# Engineering a nanobody against a DUF721 protein

The target is a DUF721 domain-containing protein from Ignavibacteria, or possibly one domain of it: MFKKFGDVFYSDPAFENIRKTIKNAEITEKFHEIFPGLEDHVTVTKFRNGALSLYVDNSVLKHELKTNDQLMINRINTWFKEEVVTEIKFVNKV

The starting binder is a nanobody: DVQLQASGGGSVQAGGSLRLSCVASQNISNFFGLGWYRQVPGSQRERVALIFGSFTSYAGSVEGRFTISRDNAKNSIYLQMNNLKPEDSAVYYCRAEGPPDYWGQGTQVTVSS

The site combines a target loop (F35 to H41) with N58 and a largely helical stretch from V60 to T78. Binder CDR2 spans the loop and the region around L61, CDR1 reaches M72, and CDR3 gathers around R75. Numbering is sequential along each chain and follows no antibody scheme. Every structure and binding effect described here is computed, not measured.

Each step is compared with the incumbent, the best design so far.

## Step 1. F55S/P99L

Binder F55, in CDR2, rests against target H41, N58 and L61, while P99, in CDR3, meets target T78. Once F55S/P99L is in the sequence, predicted affinity is much lower.

The variant cannot be placed reliably on the target, so its contacts are unknown and neither substitution can be singled out.

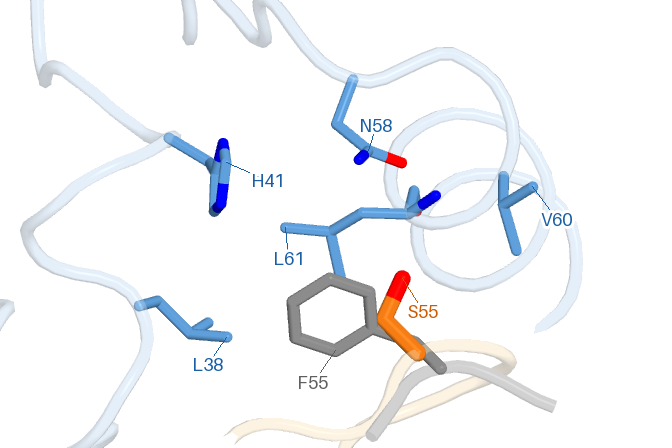
F55S is overlaid on the earlier pose near target H41, N58 and L61, with the old side chain gray, the new one orange and target residues blue. Here and below, any dashes link polar atoms that lie close in one sampled model; the text goes by what most predictions agree on, which may be fewer bonds.

## Step 2. E97I

Binder E97, in CDR3, lies against target R75. The E97I variant is expected to bind more strongly than the incumbent, and replaces it.

I97 keeps that contact, and binder P99 now also reaches N74 and R75. Binder L50 shifts from target G37 to P36, and F32 leaves target L38. The glutamate made no salt bridge, so a nonpolar group may better suit the arginine's aliphatic stem.

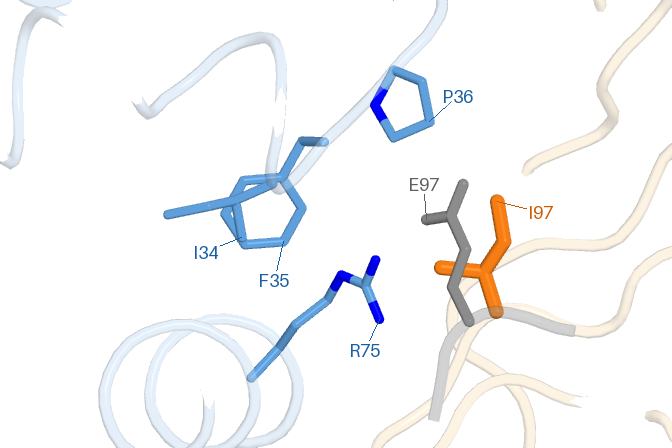
E97I is shown with target F35, P36 and R75.

## Step 3. L50H

Binder L50, in CDR2, touches target P36. In the model, L50H looks like a worse binder than the incumbent.

The histidine touches both P36 and G37, but the salt bridge between binder framework residue R47 and target E39 disappears. That loss, or burial of a polar ring, may outweigh the added contact.

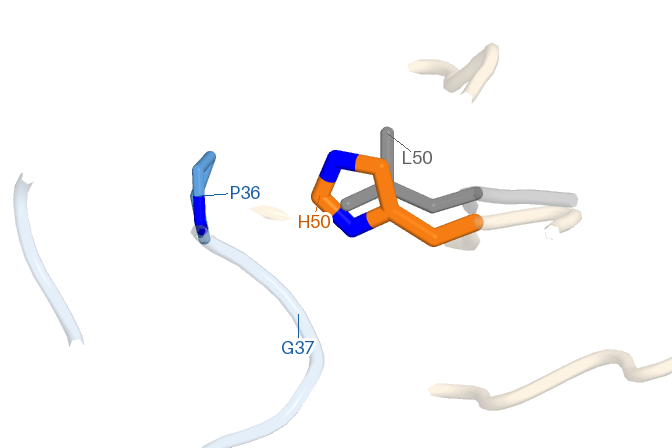
L50H is shown with target P36 and G37.

## Step 4. G98Q

Binder G98, in CDR3, hydrogen-bonds to target R75 through its backbone. In the G98Q variant, the computed interaction is greatly weakened.

That bond survives, but binder I97 moves from R75 to P36, and binder S57 loses its hydrogen bond to target G37. Glycine may permit a loop shape that glutamine disturbs.

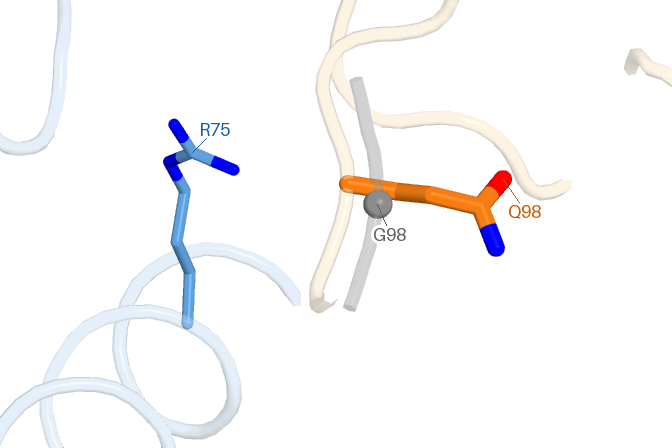
G98Q is shown beside target R75.

## Step 5. F55S

Binder F55, which contacts target H41, N58 and L61, now changes alone. Per the model, F55S probably lowers affinity sharply.

Serine retains only L61, and neighboring binder S54 loses its backbone hydrogen bond to target E64. The small side chain seems unable to cover the surface that the ring occupies.

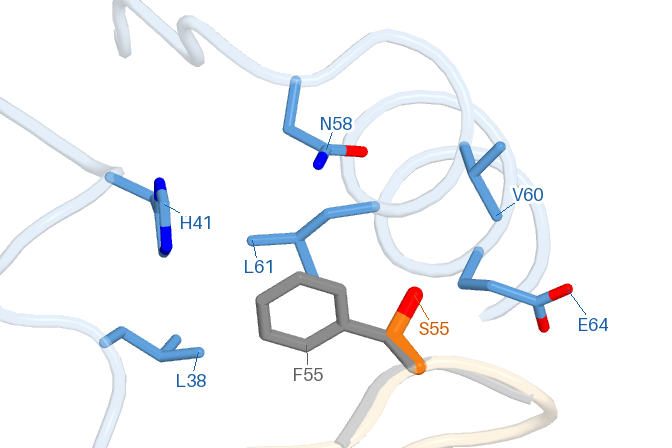
F55S is shown with target H41, N58, L61 and E64.

## Step 6. F32L/P99V

Binder F32, in CDR1, sits against target F35, L65 and M72, and binder P99 against N74, R75 and T78. With F32L/P99V present, the binder's hold is predicted to tighten, and both substitutions are carried forward.

L32 keeps F35 and M72 while exchanging L65 for N68 and L71, and V99 keeps proline's partners. Binder F55 gains target L38 and binder I97 gains P36, although S54 loses its hydrogen bonds to target E64. Better nonpolar fit is plausible, but the credit cannot be divided.

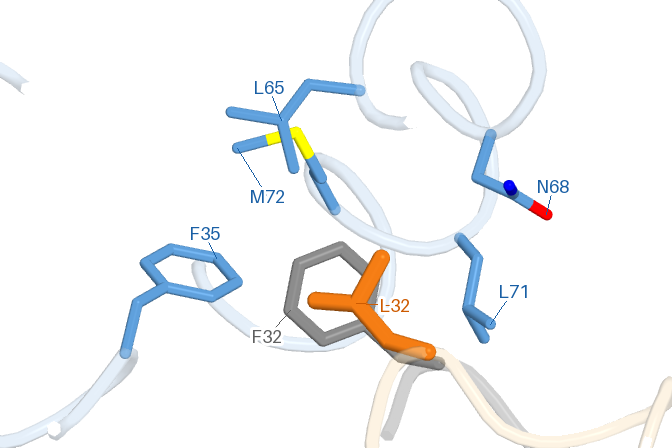
F32L is shown among target F35, L65, N68, L71 and M72.

## Step 7. S57V

Binder S57, in CDR2, hydrogen-bonds to the backbone of target G37. Once S57V is in the sequence, predicted affinity is higher, and the variant becomes the incumbent.

Valine rests against G37 instead, while binder F55 loses target L38. Glycine leaves its backbone accessible, and covering it may be worth more than a hydrogen bond that competes with water.

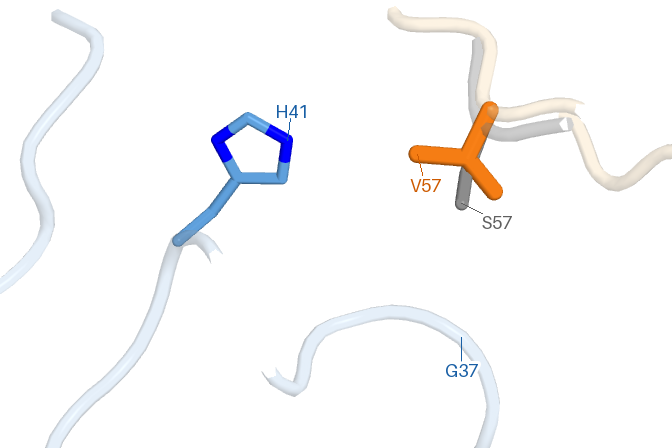
S57V is shown with target G37 and H41.

## Step 8. N30V/F55L

Binder N30, in CDR1, only grazes target L71, whereas F55 spans target H41, N58 and L61. The N30V/F55L variant is expected to bind more weakly than the incumbent.

V30 remains peripheral, and L55 keeps H41 and L61 but misses N58. Leucine's shorter reach is a likely cause, though N30V may contribute.

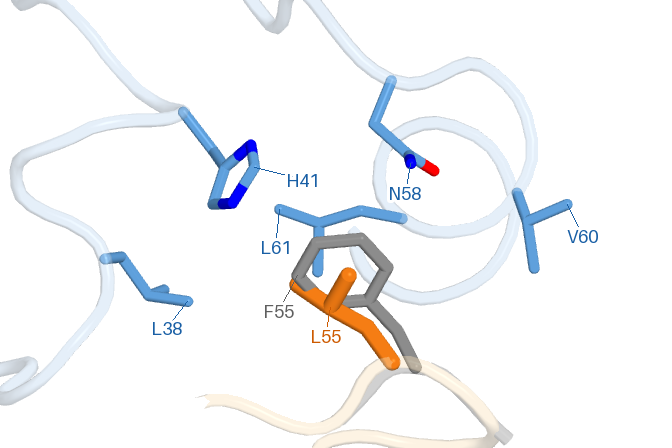
F55L is shown with target H41, N58 and L61.

## Step 9. D101S

Binder D101, in CDR3, forms a salt bridge with target R75. As modelled, D101S looks like a far worse binder than the incumbent.

Serine finds no lasting partner. Binder I97 also loses R75, and L32 slips from target L71 to L65. Binder R95 no longer crowds R75 with a like charge, but this evidently does not compensate. The aspartate probably holds the target arginine in place for CDR3.

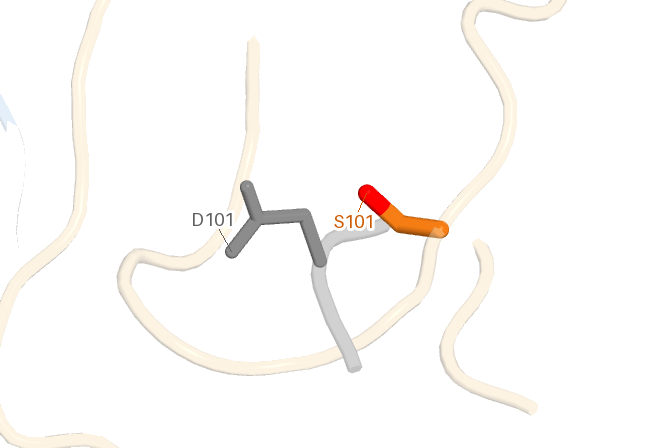
D101S is shown with the old binder overlaid on the new pose and no target residue near enough to draw.

## Step 10. V99G

Binder V99 lies across target N74, R75 and T78. In the V99G variant, the computed interaction is weakened.

Glycine makes a backbone hydrogen bond to R75 but gives up the packing. This helical surface appears to reward a side chain, and extra loop flexibility may add a cost.

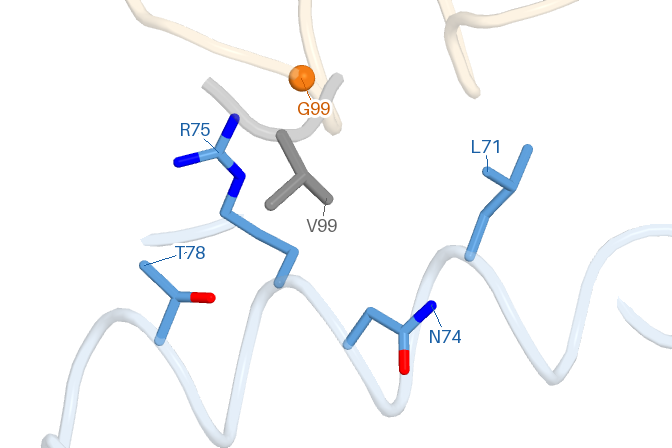
V99G is shown with target N74, R75 and T78.

## Step 11. N30I/I97R

Binder N30 brushes target L71, and binder I97 contacts P36 and R75. Per the model, N30I/I97R probably lowers affinity by a wide margin.

I30 stays at the fringe. R97 touches P36 and hydrogen-bonds to its backbone, but brings positive charge close to target R75. Repulsion is a reasonable explanation, although the pairing leaves it unproven.

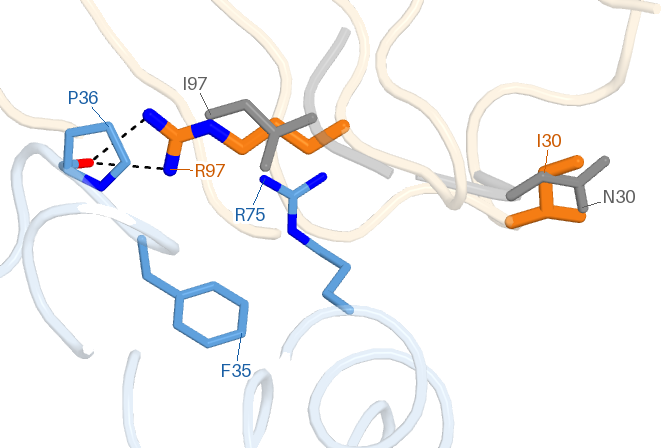
I97R and N30I are shown with target F35, P36 and R75.

## Step 12. F55S

Binder F55 still meets target H41, N58 and L61, now in a design carrying L32, V57 and V99. With F55S present, the binder's hold is predicted to loosen greatly.

Only the L61 contact remains, as in step 5. The intervening gains apparently do not make the ring dispensable.

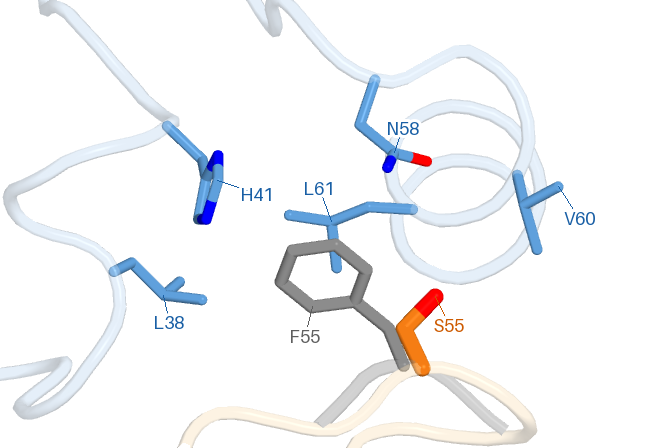
F55S is shown among target L38, H41, N58 and L61.

## Step 13. L32S

Binder L32 nestles among target F35, N68, L71 and M72. Once L32S is in the sequence, predicted affinity is far lower.

No dependable bound arrangement emerges, so there are no new contacts to interpret. Serine is presumably too small and polar for this mostly hydrophobic patch, which accepts phenylalanine or leucine.

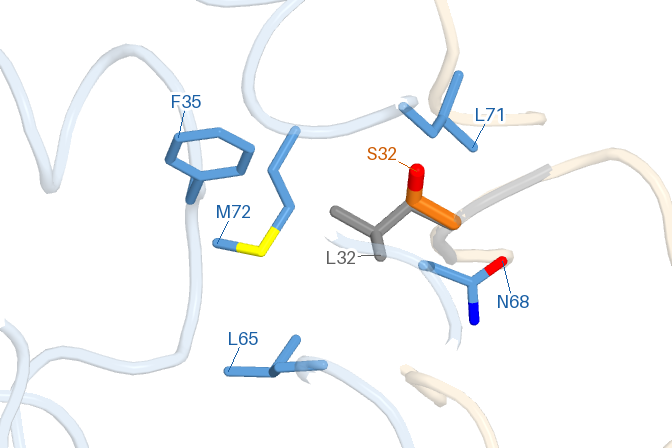
L32S is overlaid on the earlier pose near target F35, N68, L71 and M72.

## Step 14. F55R

Arginine replaces the binder ring that covers target H41, N58 and L61. The F55R variant is expected to bind much more weakly than the incumbent.

R55 keeps H41 and L61 and hydrogen-bonds to H41 and the G37 backbone, while binder S54 regains its bonds to target E64. However, the N58 contact goes, as does binder R47's contact with G37. The new bonds probably cannot repay the lost packing and the partial burial of a charge.

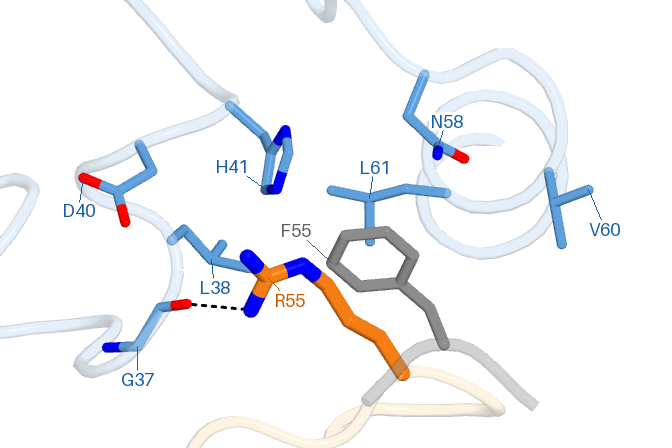
F55R is shown with target G37, H41, N58 and L61.

## Step 15. F52S

Binder F52, in CDR2, lies against target E64, L65 and N68 in the starting design, but against L38 in the incumbent. In the model, F52S looks like a far worse binder.

Serine only skims target L61 and E64. Removing the ring likely leaves a gap beside hydrophobic L38.

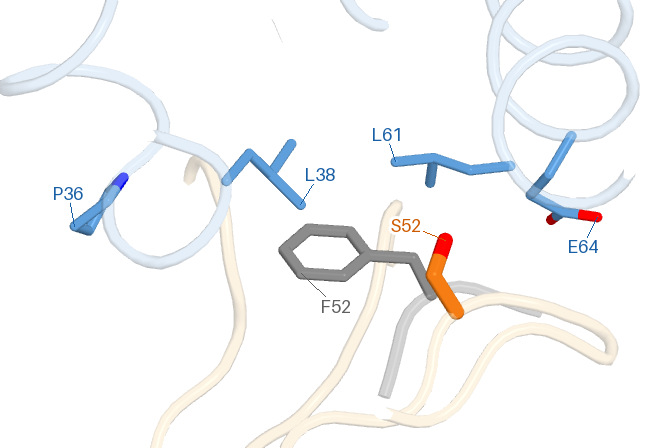
F52S is shown with target L38, L61 and E64.

## Step 16. F55H/R95L

Binder F55 contacts target H41, N58 and L61, while R95, in CDR3, sits near the like charge of target R75. In the F55H/R95L variant, the computed interaction is roughly preserved, and the incumbent stays.

H55 touches only L61, L95 has no stable target contact, and binder L32 loses L71. Relief of repulsion may offset lost packing, or histidine's ring may partly stand in for phenylalanine. This step cannot separate the two.

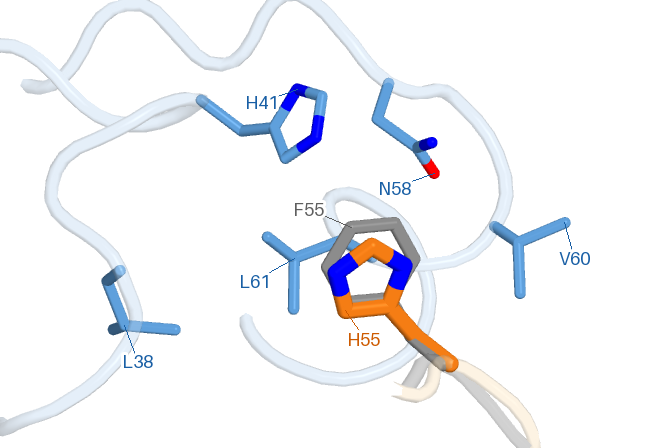
F55H is shown with target H41, N58 and L61.

## The resulting design

The best design comes from step 7 and carries F32L/S57V/E97I/P99V. It is predicted to bind far better than the starting nanobody, and its interface is modelled with confidence.

Its sequence is: DVQLQASGGGSVQAGGSLRLSCVASQNISNFLGLGWYRQVPGSQRERVALIFGSFTVYAGSVEGRFTISRDNAKNSIYLQMNNLKPEDSAVYYCRAIGVPDYWGQGTQVTVSS

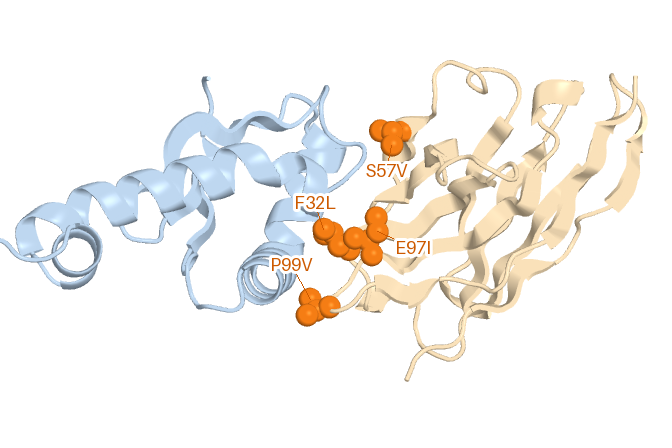
The final complex is shown with the target pale blue, the binder pale orange and the substituted side chains as orange spheres.

## What the target wants

The predictions favor broad nonpolar coverage. Binder position 32 suits leucine against target F35, L71 and M72. Positions 52 and 55 suit phenylalanine, against L38 and the H41, N58 and L61 patch respectively. Along the target loop, binder L50 and V57 cover P36 and G37, beside the salt bridge from binder R47 to E39.

Around target R75, the favored CDR3 has isoleucine at 97, glycine at 98, a compact nonpolar residue at 99 and aspartate at 101.

The predictions argue against serine at 32, 52, 55 or 101, histidine at 50, glutamine at 98, glycine at 99, and arginine at 55 and probably at 97. In these models, an added hydrogen bond does not make up for lost packing.